# Shaping a nanobody against a HEPN domain-containing protein

Our target was a HEPN domain-containing protein from the TACK group: MSNTRKIEEKINAIWEKLMQKFPREKESIELLRYYFSEAIRLFEEGSYEMSFLSAYKIIREPTVVDPRQYISDKREGKPSSFSEIRAVLMHSRRRDIQINPKRIRETKTKLPQYTLEVIERAIKFLEKLTLDEYDSH

Our starting nanobody, numbered sequentially along its chain, was: EVQLQESGGGLVQAGGSLRLSCAASGSISSDRTAGWYRQAPGKQREVVAVILSSGSLYYVDSVKGRFTISRDNAKNTVYLQMNSLKPEDTAVYYCNVNDYDYLPHDEWGKGTLVTVSS

Computed backbone of the complex, before any changes:
Amino acid sequence: MSNTRKIEEKINAIWEKLMQKFPREKESIELLRYYFSEAIRLFEEGSYEMSFLSAYKIIREPTVVDPRQYISDKREGKPSSFSEIRAVLMHSRRRDIQINPKRIRETKTKLPQYTLEVIERAIKFLEKLTLDEYDSH
Amino acid sequence: EVQLQESGGGLVQAGGSLRLSCAASGSISSDRTAGWYRQAPGKQREVVAVILSSGSLYYVDSVKGRFTISRDNAKNTVYLQMNSLKPEDTAVYYCNVNDYDYLPHDEWGKGTLVTVSS
Repeated sequence: MSNTRKIEEKINAIWEKLMQKFPREKESIELLRYYFSEAIRLFEEGSYEMSFLSAYKIIREPTVVDPRQYISDKREGKPSSFSEIRAVLMHSRRRDIQINPKRIRETKTKLPQYTLEVIERAIKFLEKLTLDEYDSH
Repeated sequence: EVQLQESGGGLVQAGGSLRLSCAASGSISSDRTAGWYRQAPGKQREVVAVILSSGSLYYVDSVKGRFTISRDNAKNTVYLQMNSLKPEDTAVYYCNVNDYDYLPHDEWGKGTLVTVSS
């Protein structure tokens, strides 16, 4: 039994609701679905970096809406954001983050945890997008 | 500053059980995602179990059905109940419950040794 089976069952209902709510955004919804499916597939294969990056796109890249206006990339109660984790993985220079081999190794050790966190954030965003009161209008 | 204290390890026969505890000292405001990791001799540290802030759980396939992660947020403590232990579970076990993922001082504790004899 995979760790992600319950996640997949939950998300299938969400896709149906999104297609009904945003009938003119079918291509954008299919792109979100693709990113999510890839995140799950890669997680099950143990490809945690690529899984994280695929799920990250759902909460940061505009499709149906600009998610940055509606959901934070901060991790509740944590000093690092998902964008900071991405910066370490991509070896991107940032003023507030030292990038060195020790930091990269430590980030990779925690990747299963980080990836599950970003997948759950993506689900939360997608759920909010189905709600009547969400101001995607 | 947060310090982690793992405890509960020891020598146990295959098929036995152990319960590991991870207590965080210092000021922990809201560590809501926690994990247990292990490092066997000659291997890299690997994830064993994660409990997310939502309460969602993850287990590496080799421990599913045998290990249970839980936590007591009031005590700032995370637990790993390990049942049906196998010799391949032998490792030093580490927890991570702090918020300092990008701080210069990575905050792994000393761990607790679990040895499973056949």

Every structure and binding verdict here came from prediction, not measurement.

## The surface around target Gln113 and Glu117

When Ser30Thr/Asn98Ile was introduced into the binder, predicted binding stayed about the same. Position 30, in CDR1, had no lasting contact either way. In CDR3, Asn98 had grazed target Lys78, whereas isoleucine rested on Gln113. Binder Thr33 also stopped packing against target Glu117. The starting design remained the current lead.

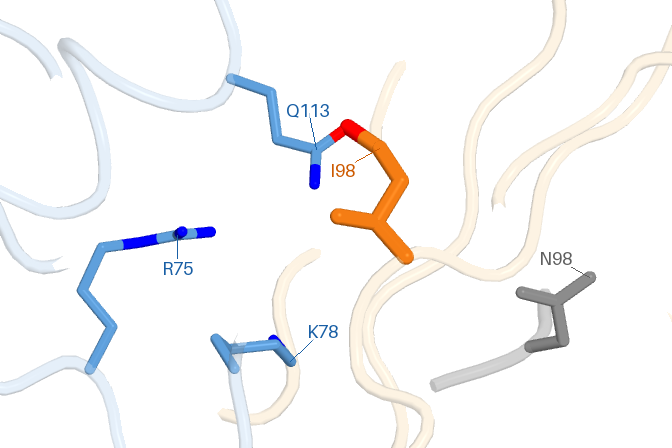
Asn98Ile, with the old side chain gray, the new one orange, and target Arg75, Lys78 and Gln113 blue. Throughout, dashed lines are the polar contacts of just the one model drawn; the discussion ignores those that don't recur across predictions.

Next came Val50Ser, a large predicted regression from the current lead. This CDR2 valine had leaned on target Gln113, and the mutant could not be placed reliably. A small, polar serine probably gave up useful packing.

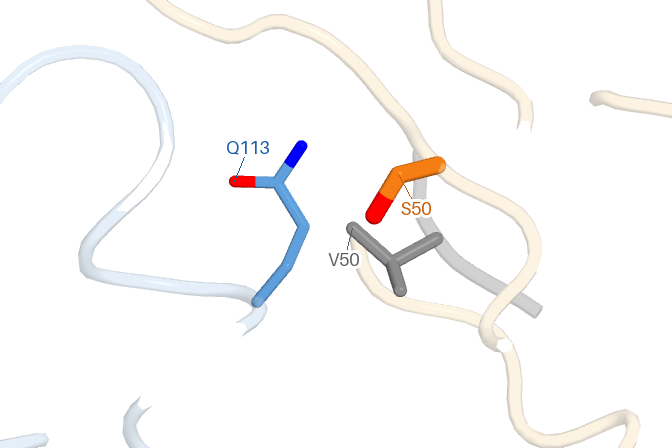
Val50Ser beside target Gln113.

The Ser30Trp/Arg32Ser/Gly35Tyr change in CDR1 badly hurt modelled binding and left no convincing complex. Ser30 had been free of the target, Arg32 had formed a salt bridge with its Glu76, and Gly35 had just reached its Gln113. Lost charge pairing or crowding by tyrosine could have been responsible.

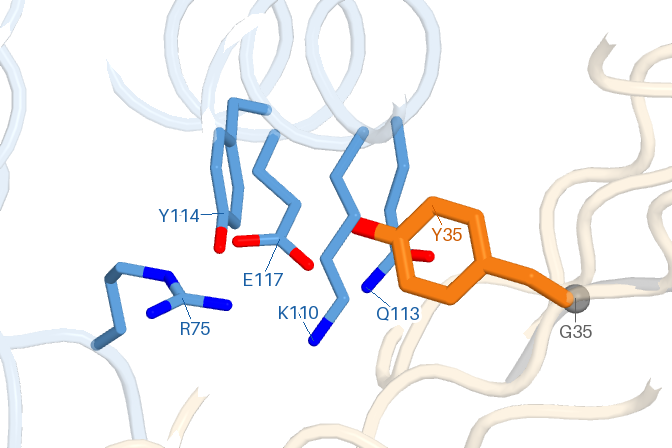
Gly35Tyr laid onto the earlier pose, near target Lys110, Gln113 and Tyr114.

As for Asn98Arg, it greatly improved predicted affinity. Where asparagine had only brushed the target, arginine formed a salt bridge with Glu117, lay against that residue and Tyr114, and hydrogen-bonded to Ser81. Its long, positively charged side chain seemed to suit this aromatic and acidic patch. The pose also shifted, adding contacts that included a hydrogen bond from binder Asn96 to target Gln113. This mutant became the current lead.

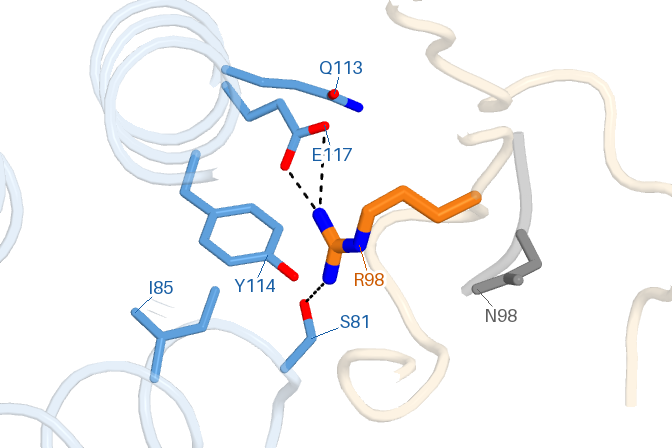
Asn98Arg among target Ser81, Tyr114 and Glu117.

## Across the binder's loops

Against the current lead, Val50Ile/Tyr59Phe/His105Tyr was predicted to tie, so it was not kept. Isoleucine preserved valine's packing against target Gln113 and Leu116. Position 59 bonded to target Asn3 through its backbone, which needed no tyrosine hydroxyl. At 105, a backbone hydrogen bond to target Lys110 faded to a glancing contact.

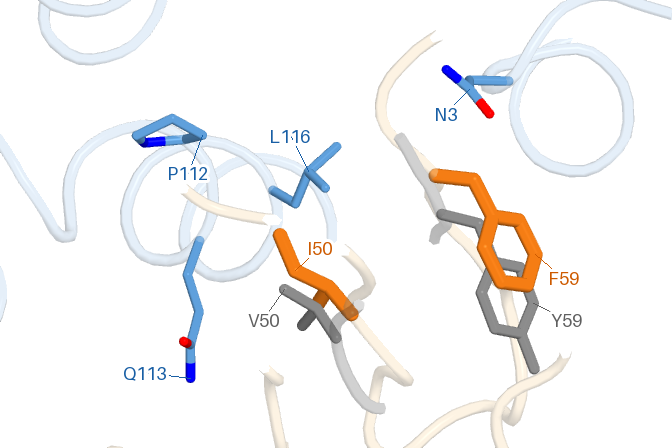
Val50Ile/Tyr59Phe with target Asn3, Pro112, Gln113 and Leu116.

Then Tyr102Ile was examined, and computed binding was essentially unaffected. Both side chains merely skimmed target Ser81. Binder Pro104 settled against target Tyr114, but the current lead stood.

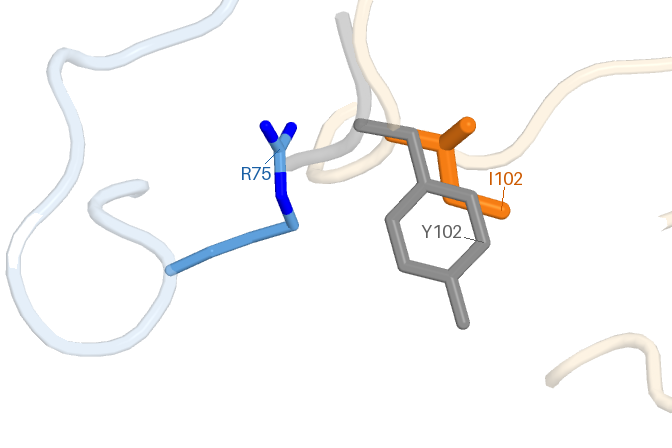
Tyr102Ile with target Arg75.

When Asp31Glu/Pro104Val went in, expected binding again stayed level. Neither acid at 31 held a steady contact. Valine packed against target Ile85 and Tyr114, which proline had only grazed, yet this closer fit brought no clear benefit, and neither mutation was retained.

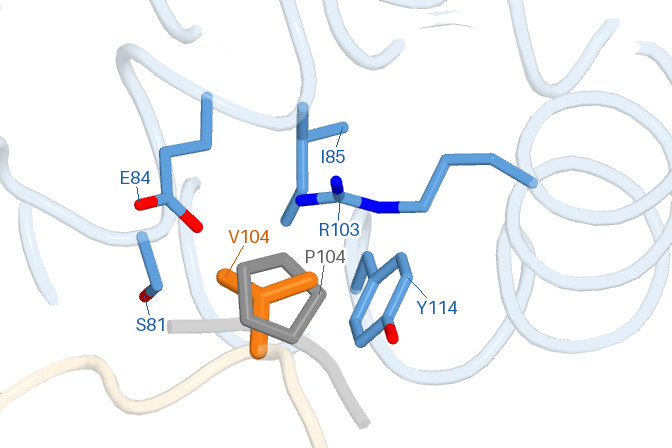
Pro104Val near target Ser81, Glu84, Ile85 and Tyr114.

The next entry, Ser29Gln, showed no predicted change from the current lead and was dropped. Neither residue engaged the target consistently. Elsewhere, binder Tyr58 lost its packing against target Asn3 at no apparent cost.

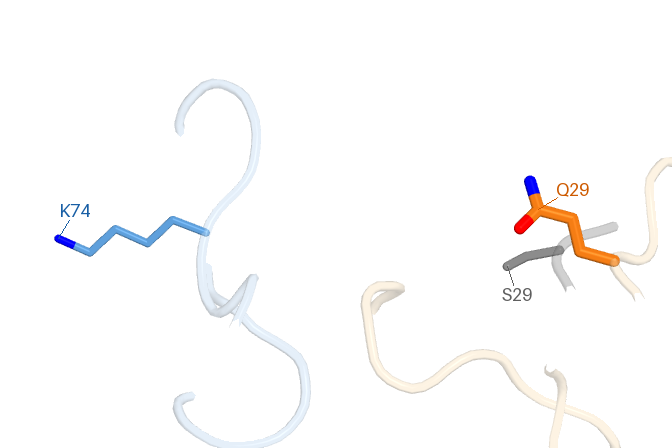
Ser29Gln with target Lys74.

The Thr33Ile change hurt predicted binding. Threonine had both touched and hydrogen-bonded to target Glu117; isoleucine packed against Glu117 and Gln113 but had no hydroxyl to offer. Binder Asn96 also lost its bond to Gln113, and Val50 its contact with target Leu116. New contacts with target Arg75 and Arg121 apparently could not compensate.

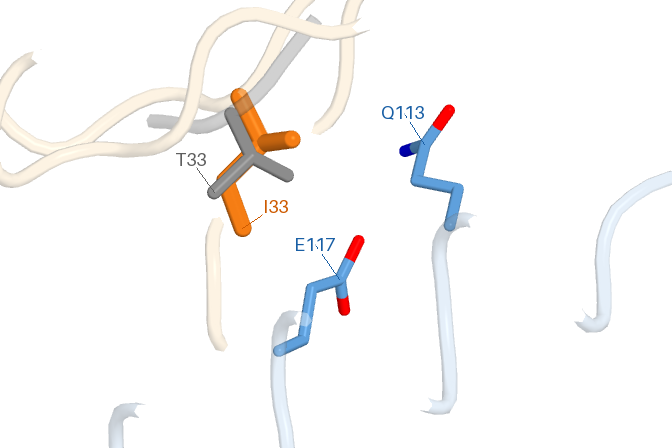
Thr33Ile beside target Gln113 and Glu117.

## CDR2 and the neighbouring loops

Turning to Ser29Arg/Thr33Met/Tyr58Phe, computed affinity fell sharply, and no dependable pose emerged. Ser29 had lacked a partner, while Tyr58 had rested on target Asn3, Phe43 and Leu116. Methionine removed the Thr33 hydroxyl, as isoleucine had, making it a plausible but unproven culprit.

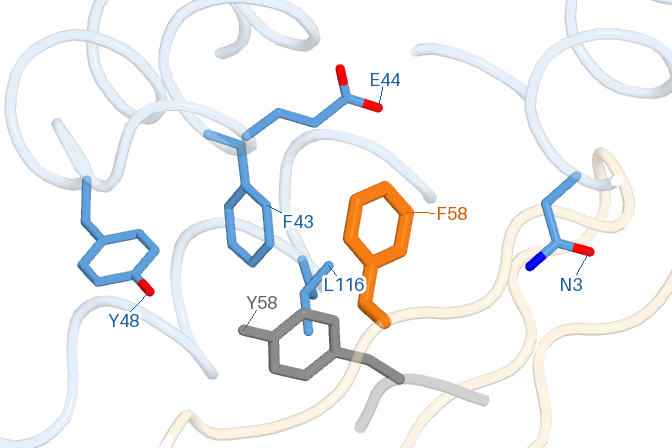
Tyr58Phe among target Asn3, Phe43, Tyr48 and Leu116.

Against the current lead, Ser54Thr/Arg98Tyr/Pro104Asn lost heavily in the predictions, leaving no trustworthy contacts to inspect. Ser54 had hydrogen-bonded to target Glu120, and Pro104 had made only light contact. Tyrosine could not reproduce Arg98's salt bridge to target Glu117, although the other mutations may have contributed.

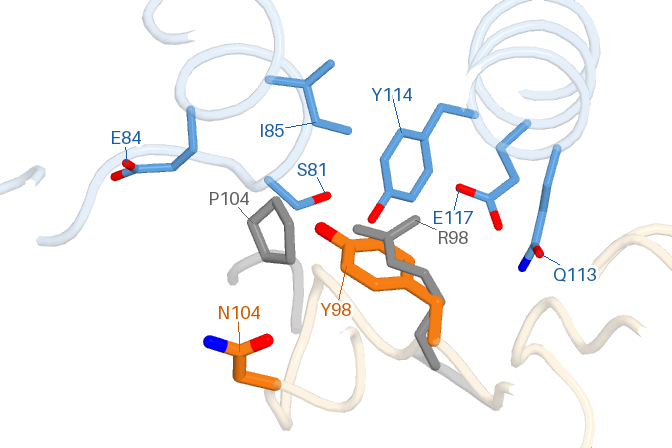
Arg98Tyr/Pro104Asn laid onto the earlier pose, near target Ser81, Tyr114 and Glu117.

Next we come to Leu57Pro/Tyr58Trp, which enhanced modelled binding. Position 57 had no stable contact before or after. Tryptophan kept tyrosine's contacts with target Phe43 and Leu116 and exchanged Asn3 for Pro112, while binder Asp106 gained contact with target Glu106. The broader ring plausibly covered the hydrophobic patch better, though proline may also have helped by stiffening the backbone. Both mutations joined the current lead.

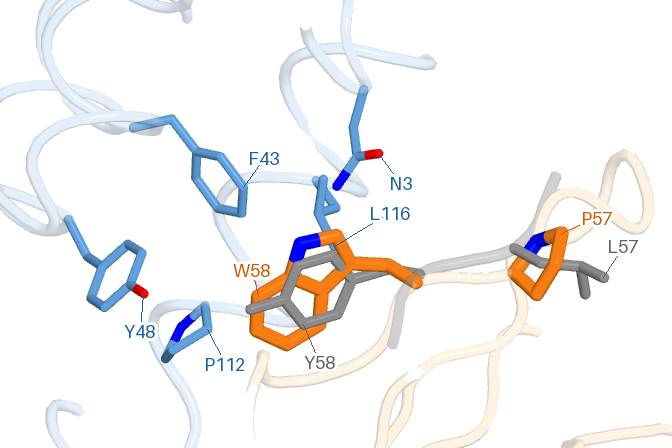
Leu57Pro/Tyr58Trp with target Phe43, Pro112 and Leu116.

## From target Gln113 to the Arg75 loop

Once Gly35Leu was introduced, predicted binding weakened drastically. Glycine had sat just within reach of target Gln113, and with leucine no credible complex formed. Together with the earlier mutant containing Gly35Tyr, this suggested there was little room for a bulky side chain.

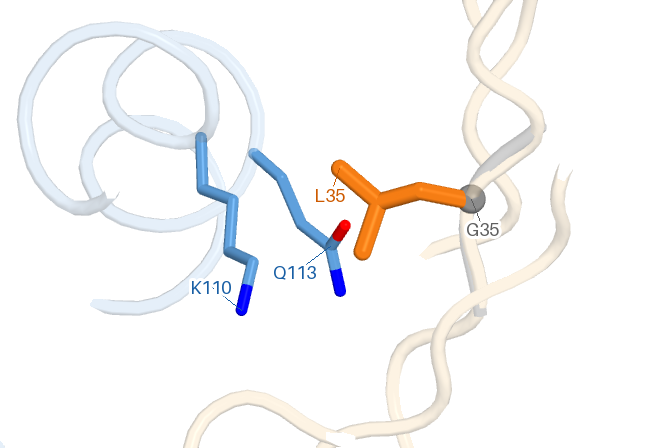
Gly35Leu laid onto the earlier pose, beside target Lys110 and Gln113.

Then came Tyr100Leu/Pro104Gly/His105Ile, a predicted improvement on the current lead. Tyr100 had engaged target Ser81, Phe82, Glu117, Glu120 and Arg121; leucine kept only Glu117. Position 104 gave up packing against target Ser81, Ile85 and Tyr114, position 105 released Lys110, and both now hydrogen-bonded to target Arg75 through their backbones. Binder Asp31 gained a salt bridge with target Arg121, while Arg98 moved its hydrogen bond from target Ser81 to the Ser80 backbone and came close to the like-charged Arg75. Swapping rigid proline for flexible glycine may have let CDR3 rearrange, but no mutation was tested alone. All three were carried forward.

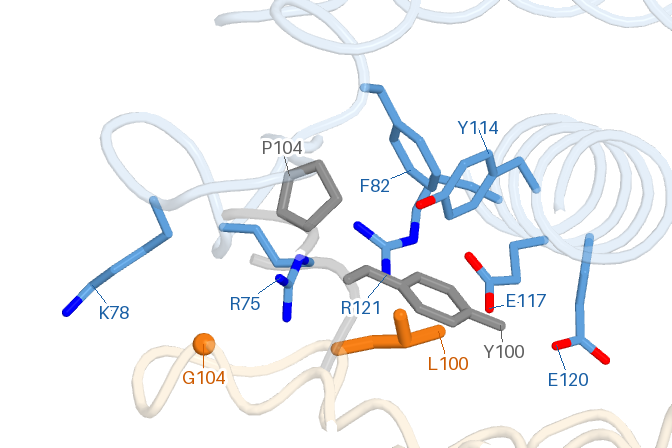
Tyr100Leu/Pro104Gly among target Arg75, Tyr114, Glu117 and Arg121.

The Leu52Asp/Leu100Trp/Ile105Phe change severely hurt expected binding, and the binder's placement became uncertain. Leu52 had lain across target Leu116, Glu117 and Glu120, so aspartate probably traded packing for repulsion between acids. The larger rings might also have disturbed position 100's contact with Glu117 or position 105's backbone bond to target Arg75.

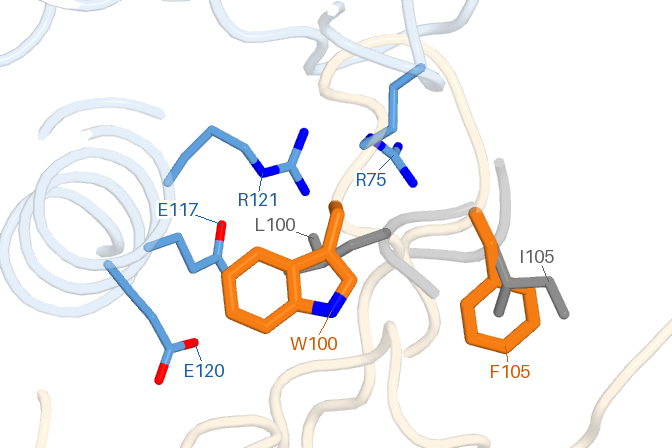
Leu100Trp/Ile105Phe laid onto the earlier pose, near target Arg75, Glu117, Glu120 and Arg121.

As for Ser53Asn/Arg98Phe, it weakened predicted affinity. Position 53 exchanged a hydrogen bond to target Glu120 for a backbone bond to Glu117. Phenylalanine nestled against target Ser81, Phe82, Ile85 and Tyr114 but forfeited the salt bridge to Glu117, and binder Asp31 lost its bridge to target Arg121. Aromatic packing seemed a poor substitute for charge pairing, though either mutation could have borne the cost.

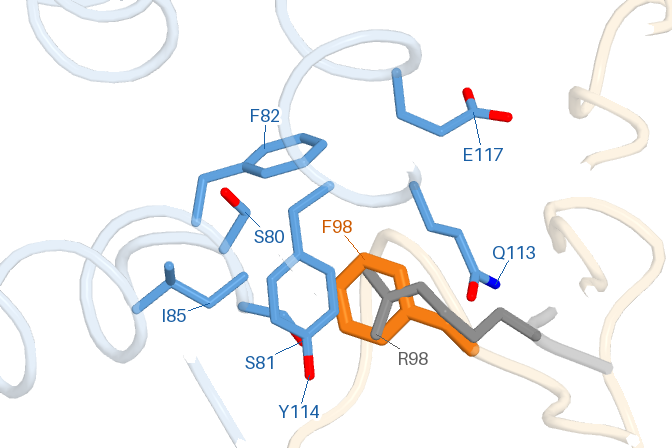
Arg98Phe among target Ser81, Phe82, Ile85, Tyr114 and Glu117.

## The interface as a whole

The best design carried Leu57Pro/Tyr58Trp/Asn98Arg/Tyr100Leu/Pro104Gly/His105Ile and was predicted to bind far better than the start: EVQLQESGGGLVQAGGSLRLSCAASGSISSDRTAGWYRQAPGKQREVVAVILSSGSPWYVDSVKGRFTISRDNAKNTVYLQMNSLKPEDTAVYYCNVRDLDYLGIDEWGKGTLVTVSS

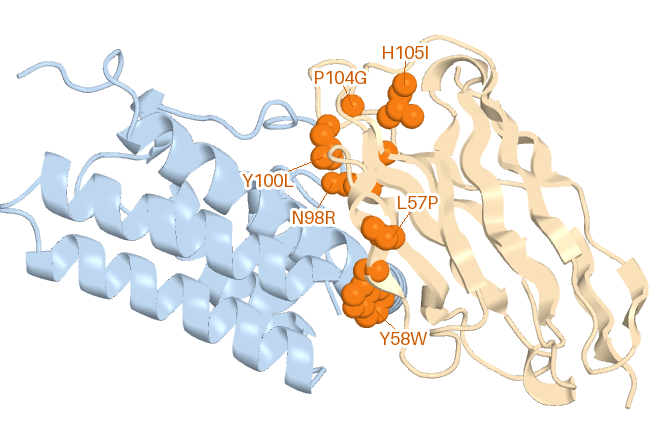
The final complex, with the target pale blue, the binder pale orange and the mutated side chains as orange spheres.

So what did this target want? Most clearly, the predictions favored arginine at binder position 98, pairing with target Glu117 and lying against Tyr114. Nearby, they favored a hydrogen-bonding threonine at 33. In the final model, binder Tyr37 and Asn96 also bonded to target Gln113, Ser53 and Ser54 to target Glu120, and Asp31 to target Arg121 and Lys124.

For packing, the predictions favored valine or isoleucine at 50, leucine at 52, and tryptophan at 58, accompanied by Pro57, over target Phe43, Pro112 and Leu116. In CDR3 they preferred Leu100, Gly104 and Ile105 as a set, with the backbone presented to target Arg75.

They argued against bulk at 35, serine at 50 and losing the hydroxyl at 33. Less certainly, because those mutations came in combination, they also disfavored an acid at 52 and an aromatic ring in place of Arg98.